Target, flagellar FliJ protein from Bacillota: MAKFHYSMENILNVKTKIEEQKKMELAKAMMDHKVETDRQEAIKAELDATIEDFRERQKQSQSVSEFQRQNHNVNYYEKAYKAQKQVVVKAKDKVESKRKALQKALEEKKIQEKLKEKALNVFLEEEKYKEIKILDEIVGFRYSTKSGEE

Starting binder, a 67-residue minibinder: MSDKKDLSEDFKIDLQEIAKEILEIALDLLKKQGLSSPKDVAKFRASFQAEFEEWVEEVEEEAKKKQ

This is the structural model for those sequences.
């Protein structure tokens, strides 16, 4: 059986490498999103603790400077939380972007795989036909040789 | 049209096959960042599964709209 040589193998190889790159990019984006979500949770915990401390101190007599300092701390963590929420949203958007890029790369690679499979099937059918034709020539030669002695 | 629908079904099957690879890559990245405790891994696996299921649903919806 002759060897199958697929003329578009380099295109399939390029698409395979693109797919691999997009898988790595998606995995990184998902890890980054997880990291930023955990940071958001940590900031929320600090905000909640600061608010609770503020409420407990209101049960006591406070100076104006103590009140102002605690109000500043609550405002600080509220602003940090709000900013971190935007960071998490952007990280999620990036996951969605990388997901769509991988989907496109998978679709393009699949198209090239199907083209190679079709070319292989055509090649195999041609090899089968060549084997049948060789057998027919062998059988015909044997009968013709016996008849030709006539 | 028939060829485009067949590619969409193959893509859904490919998504099922590659999910494990993507998860393992992401878990390796978490490990390198020191985020490989059992709790960190469990939280990430849950988040990953939710995002992957959302992706599969989007692919299924897109395939239905093209009918």
């Amino acid at each position: 059986m002759a060897k199958f040589h697929y003329s578009m193998e380099n295109i399939l190889n390029v698409k395979t490498k693109i797919e691999e790159q997009k898988k790595m990019e998606l995995a990184k984006a998902m890890m980054d999103h997880k990291v930023e979500t955990d940071r958001q949770e940590a900031i929320k915990a600090e905000l909640d603790a600061t608010i609770e401390d503020f409420r407990e101190r209101q049960k006591q007599s406070q100076s104006v400077s103590e009140f102002q300092r605690q109000n500043h701390n609550v405002n600080y963590y509220e602003k940090a939380y709000k900013a971190q929420k935007q960071v998490v949203v952007k990280a999620k958007d990036k996951v969605e972007s990388k997901r769509k890029a991988l989907q496109k790369a998978l679709e393009e690679k699949k198209i090239q795989e199907k083209l190679k499979e079709k070319a292989l099937n055509v090649f195999l059918e041609e090899e089968k036909y060549k084997e049948i034709k060789i057998l027919d020539e062998i059988v015909g030669f044997r009968y013709s040789t016996k008849s030709g002695e006539e | 049209m028939s060829d485009k629908k067949d590619l969409s079904e193959d893509f859904k099957i490919d998504l099922q096959e590659i999910a494990k690879e993507i998860l393992e890559i992401a878990l390796d990245l978490l490990k390198k960042q020191g985020l490989s405790s059992p709790k960190d891994v469990a939280k990430f696996r849950a988040s990953f599964q939710a995002e992957f299921e959302e992706w599969v649903e989007e692919v299924e919806e897109e395939a239905k709209k093209k009918q």

The site lay along two helical stretches of FliJ, where exposed hydrophobic residues such as L26, A27, M30, M31, L102 and L106 sat among many charged ones. The binder's first helix ran from target K114 and K110, past K23, to M31. Its second helix faced target M30, K34, R99 and Q103. All structures here were computed rather than measured, so every effect on binding is a prediction.

## Design 1: L30F

L30F was predicted to diminish binding sharply. In the binder's first helix, L30 had rested against target M31, whereas F30 only grazed it, although binder F44 picked up contact with that methionine. The rigid ring probably fitted this spot less well than the branched leucine. The starting binder was kept.

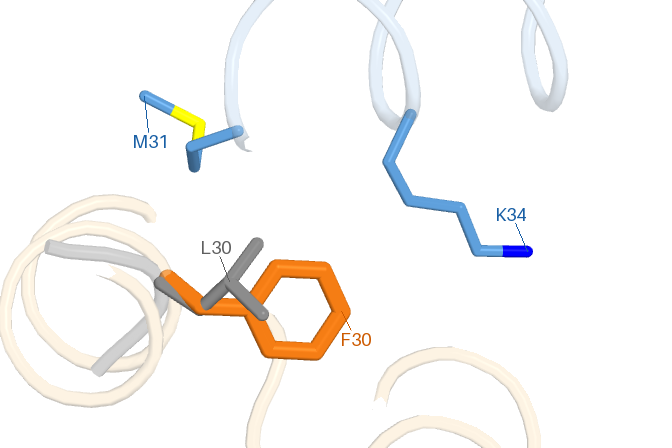
L30F beside target M31 and K34, with the old side chain gray, the new one orange and target residues blue. Here and below, any dashes link polar atoms that lie close in one sampled model; a bond that most other predictions lack is treated as absent in the text.

## Design 2: I25M/L35Y

Together, I25M/L35Y were predicted to boost binding. In the first helix, M25 kept the isoleucine's contacts with target M24 and A27 and also reached K23. In the binder's loop, L35 had hardly met target V35, but Y35 lay against K34, V35 and D38. Binder L30 also gained contact with K34. Both new side chains covered more of the target, and this design could not separate their contributions. It became the best design so far.

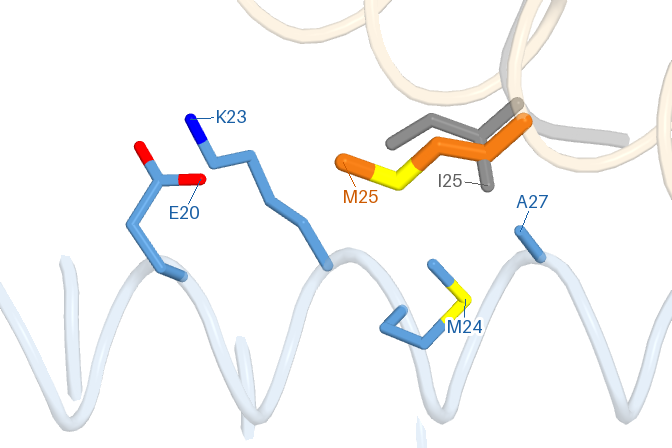
I25M with target E20, K23, M24 and A27.

## Design 3: Y35F

Predicted binding diminished with Y35F. The phenylalanine stayed against target V35 but lost K34 and D38, and binder E51 lost its salt bridge to target K92. Since the two rings differ only by a hydroxyl, that polar group probably helped seat the loop residue against the target's charged side chains. Y35 stayed.

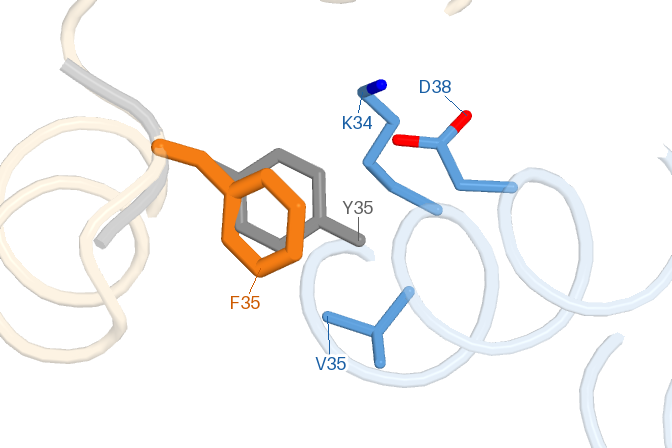
Y35F with target K34, V35 and D38.

## Design 4: D40E

D40E left predicted binding about the same. In the binder's second helix, D40 had sat near the like charge of target D38. The longer glutamate formed a salt bridge with target K34 but remained close to D38, so attraction and repulsion may have offset each other. The change was not carried forward.

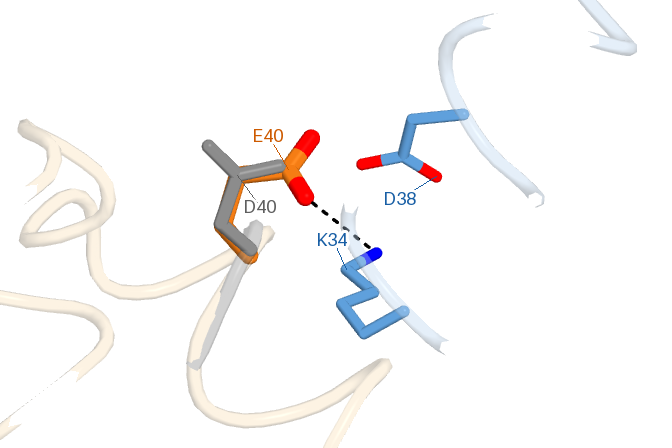
D40E with target K34 and D38.

## Design 5: I22V

I22V was predicted to boost binding. Valine, one carbon smaller, touched the same target residues as isoleucine: K23, L26 and A27. The gains appeared further along the first helix, where binder D14 came against target L106 and K110, and binder I18 against E19. The smaller side chain may have let the helix settle more snugly, though its own contacts did not explain the result. This became the best design so far.

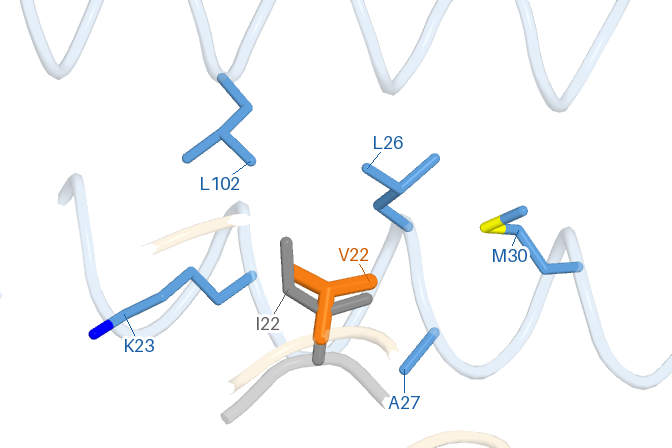
I22V among target K23, L26, A27, M30 and L102.

## Design 6: D40S

With D40S, modelled binding was essentially unchanged. In the best design so far, D40 formed a salt bridge with target K34 while lying near D38. Serine gave up both the attraction and the repulsion, and only brushed K34. As with glutamate, this position seemed to contribute little on balance, and D40 was retained.

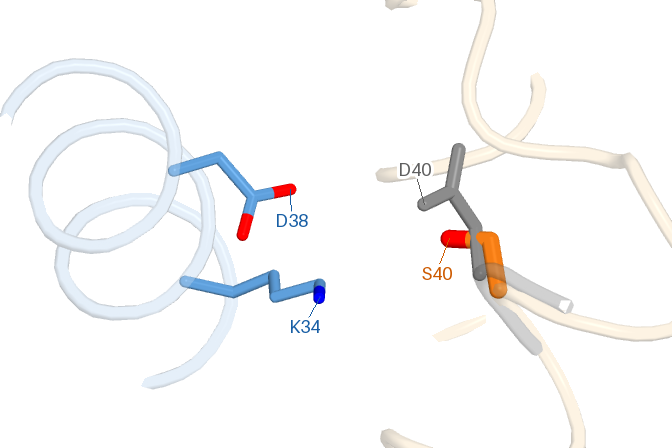
D40S with target K34 and D38.

## Design 7: I18Q/E51D

The pair I18Q/E51D was predicted to diminish binding greatly. Binder I18 had nestled against target E19, K23, L102 and L106, while E51, in the second helix, had only skimmed M30 and V95. The variant could not be placed reliably on the target, so no new contacts could be read. Both changes put polar groups near hydrophobic surface, but neither could be singled out as the cause. Both were dropped.

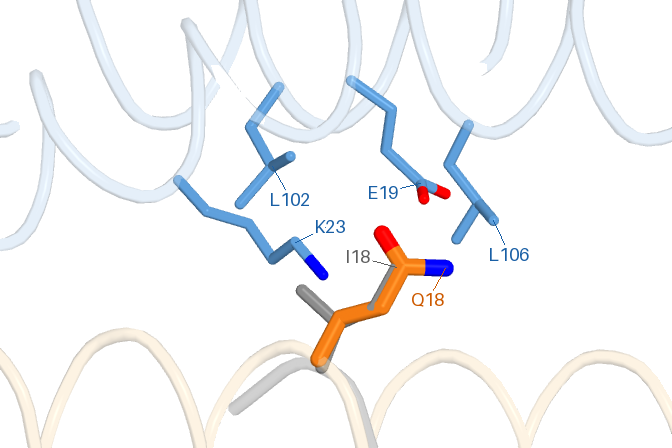
I18Q with target E19, K23, L102 and L106, the variant laid onto the earlier design's pose.

## Design 8: E51W

A boost in binding was predicted for E51W. Where glutamate had made only glancing contact, tryptophan spread across target L26, M30, V95 and R99 and formed a hydrogen bond with E96. Its broad ring likely suited this hydrophobic patch between the two target stretches, while the ring NH offered a partner to the acid at the edge. W51 joined M25, Y35 and V22 in the best design so far.

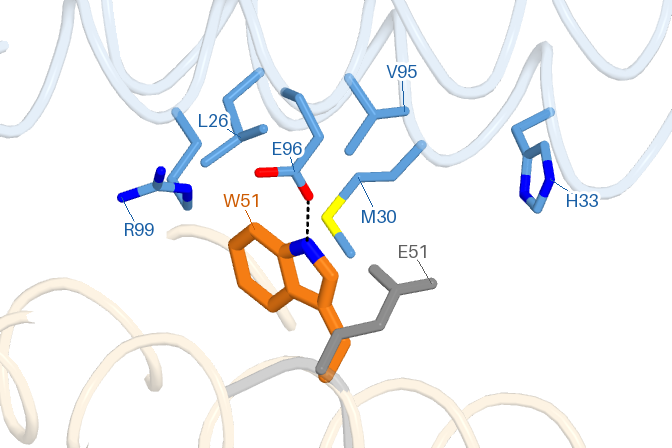
E51W among target L26, M30, H33, V95, E96 and R99.

## Design 9: A26V/Y35H

A26V/Y35H made little difference to predicted binding. In the first helix, V26 added target M30 and M31 to the alanine's contact with A27. In the loop, H35 lost K34 but kept V35 and the hydrogen bond to D38 that Y35 made in the best design so far. This fitted a preference for a polar ring at position 35, although a gain from one change could have hidden a loss from the other. Neither was kept.

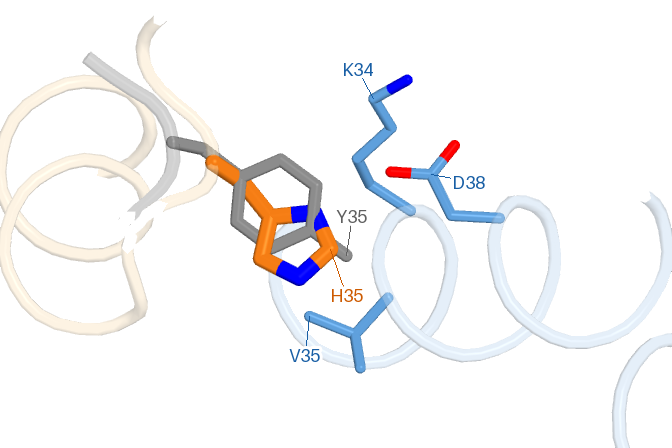
Y35H with target K34, V35 and D38.

## Design 10: F44Y

F44Y was expected to diminish binding. Like the phenylalanine, Y44 in the second helix lay against target K34, and it added a hydrogen bond to D38. Elsewhere, binder W55 gained contact with target L26, and binder E21 no longer leaned on K23. These contacts did not clearly account for the decline. Possibly the hydroxyl cost more to remove from water than its new bond returned. F44 stayed.

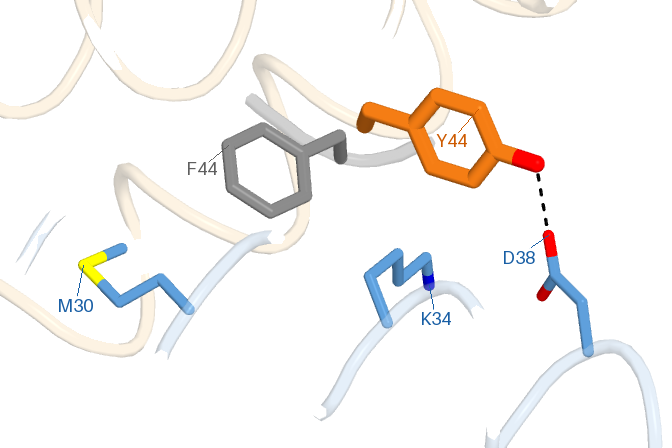
F44Y with target M30, K34 and D38.

## Design 11: W55D

Modelled binding diminished steeply with W55D. The tryptophan, in the second helix, had covered target R99, L102 and Q103 and formed a hydrogen bond with Q103. Aspartate made a salt bridge with R99 but lost the other partners. An exposed charge pair was apparently a poor substitute for a large ring shielding the leucine and the carbon chains around it. W55 was retained.

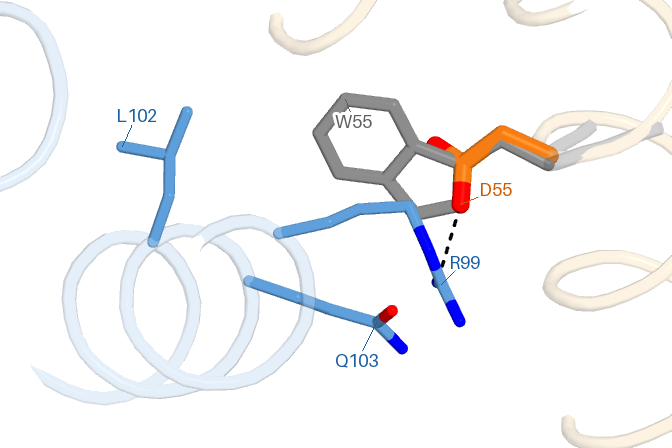
W55D with target R99, L102 and Q103.

## Design 12: L7I

L7I had no clear effect on predicted binding. Near the start of the first helix, L7 had only just reached target K114, and I7 made no consistent contact with the target. There was probably little to lose at this fringe of the interface. The change was set aside.

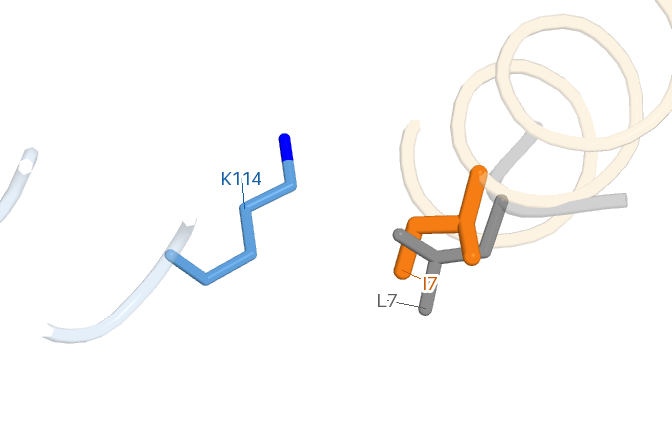
L7I near target K114.

## Design 13: I18K

Predicted binding held about steady with I18K. Lysine kept the isoleucine's contacts with target K23 and L106, lost L102, and formed a salt bridge with E19, while coming near the like charges of K23 and K109. Its carbon chain may have replaced part of the hydrophobic contact, with the charge effects roughly balancing. Position 18 therefore did not strictly need a hydrophobic residue, but I18 was kept.

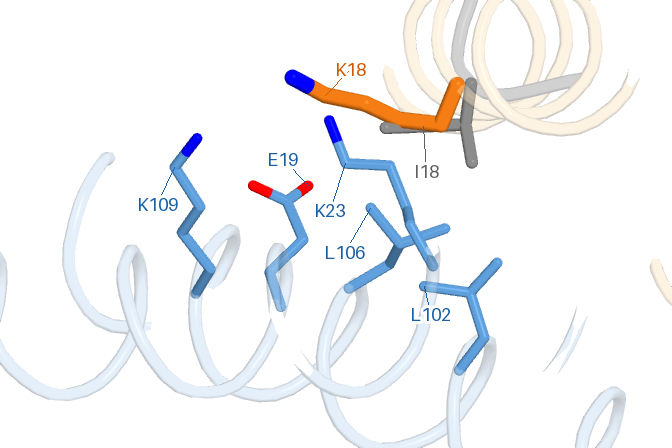
I18K among target E19, K23, L102, L106 and K109.

## Design 14: A26Q/W51F

A26Q/W51F was predicted to diminish binding severely. The binder shifted on the target, with Q26 touching M31 instead of A27. F51 left the tryptophan's patch and its hydrogen bond to target E96, lying against H33, K34 and T37 instead. Binder D14 and I18 also lost target L106. Crowding by glutamine, the smaller ring at position 51, or both could have displaced the binder. Neither change was carried forward.

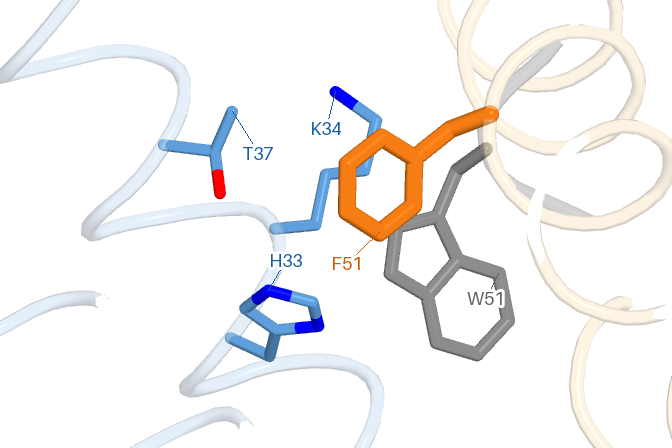
W51F with target H33, K34 and T37, the old binder laid onto the new pose.

## Design 15: I18R/L29N

For I18R/L29N, the prediction was greatly diminished binding. The binder took up a different pose altogether. R18 left target K23, L102 and L106 for salt bridges with E107 and E108. N29 abandoned the leucine's partners, target A27, K28 and M31, for S7 and M8, with a hydrogen bond to S7. Losing hydrophobic side chains at separate points on the first helix may have unseated it, though the two effects could not be told apart. Both changes were discarded.

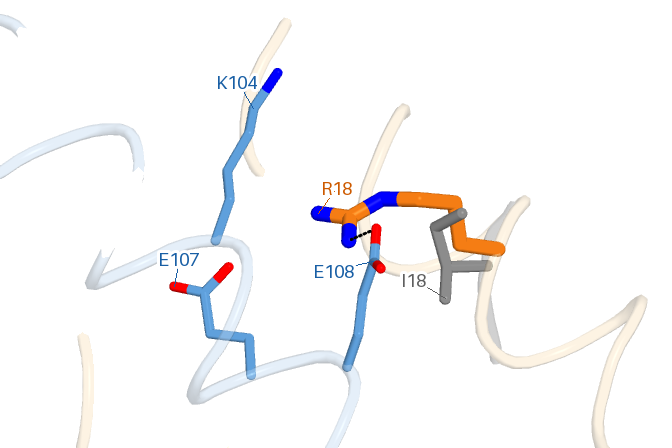
I18R with target K104, E107 and E108, the old binder laid onto the new pose.

## Design 16: W51I

W51I diminished predicted binding. Isoleucine still touched target M30 and V95, but it lost L26, R99 and the hydrogen bond to E96. Binder I18 also lost contact with target L102. Hydrophobic character alone seemed insufficient here, and the tryptophan's reach and hydrogen bonding probably mattered too. W51 stayed.

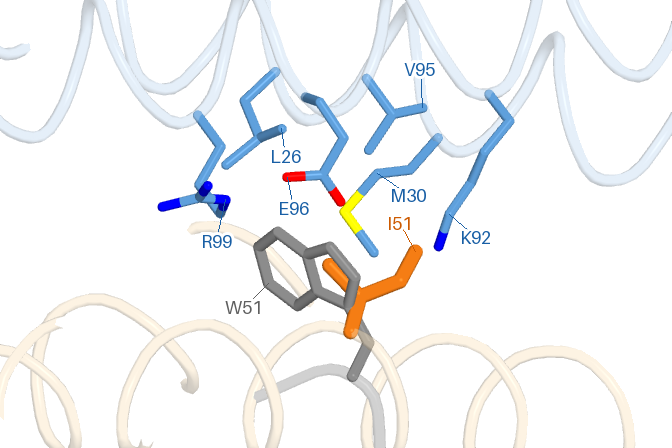
W51I among target L26, M30, K92, V95, E96 and R99.

## Design 17: E58D

E58D was predicted to leave binding much as it was. The shorter acid in the second helix lost the salt bridge to target R99 and sat near the like charge of E96. That this mattered so little suggested the bridge was a minor contributor, as is common for charge pairs exposed to water. E58 was retained.

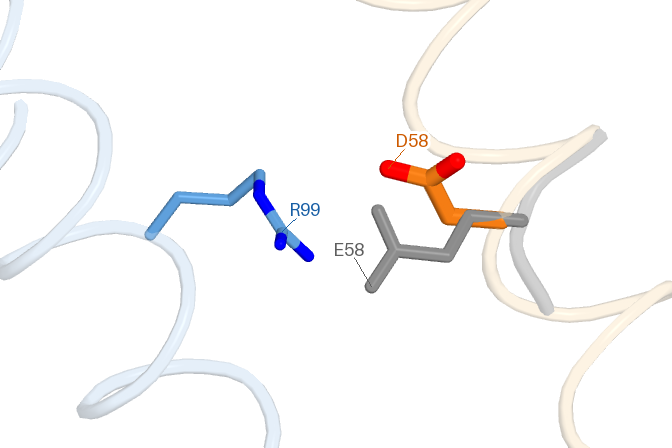
E58D near target R99.

## Design 18: M25I

Restoring the starting residue with M25I barely altered predicted binding. Isoleucine kept target M24 and A27 and gave up K23. The methionine's extra reach thus seemed dispensable, pointing to L35Y as the likelier source of the gain in design 2, although the binder had changed elsewhere since then. M25 was left in place.

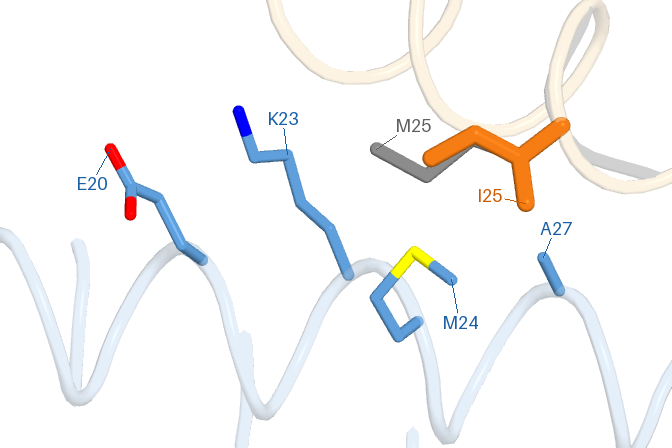
M25I with target E20, K23, M24 and A27.

## The best design overall

Design 8, carrying I22V/I25M/L35Y/E51W, was the best overall. It was predicted to bind far better than the starting binder, and its interface was modelled with confidence.

Final binder: MSDKKDLSEDFKIDLQEIAKEVLEMALDLLKKQGYSSPKDVAKFRASFQAWFEEWVEEVEEEAKKKQ

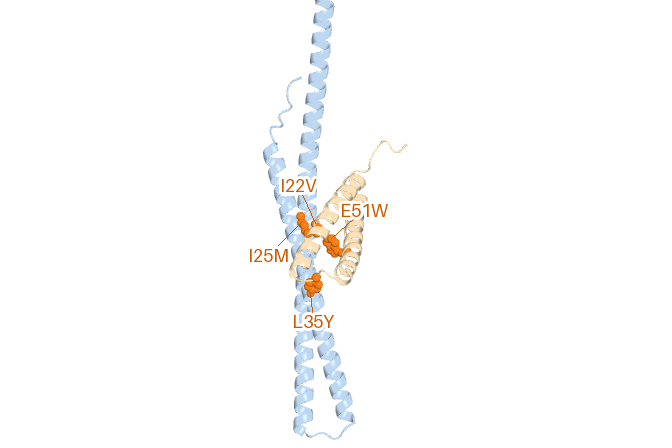
The whole final complex, with the target pale blue, the binder pale orange and the side chains that differ from the start shown as orange spheres.

## What this target wants from a binder

The predictions favored large aromatic side chains on the binder's second helix. W51 covered target L26, M30, V95 and R99 with a hydrogen bond to E96, and W55 covered R99, L102 and Q103. In the loop, they favored a ring able to form a hydrogen bond, with Y35 lying against target V35 and reaching D38.

On the first helix, the predictions favored modest aliphatic side chains: valine at position 22 against target L26 and A27, leucine at 30 against M31, and either methionine or isoleucine at 25. Position 18 accepted isoleucine or lysine beside target L106. The changes tried at binder positions 7, 40 and 58 made little difference.

The models argued against trading W55 for a small acid, shrinking W51 to isoleucine, placing phenylalanine at 30 or 35, and adding a hydroxyl to F44. The pairs I18Q/E51D, A26Q/W51F and I18R/L29N also fared badly, though their individual changes were not isolated. Across this highly charged target, well-fitted coverage of the hydrophobic patches did more for predicted binding than added salt bridges.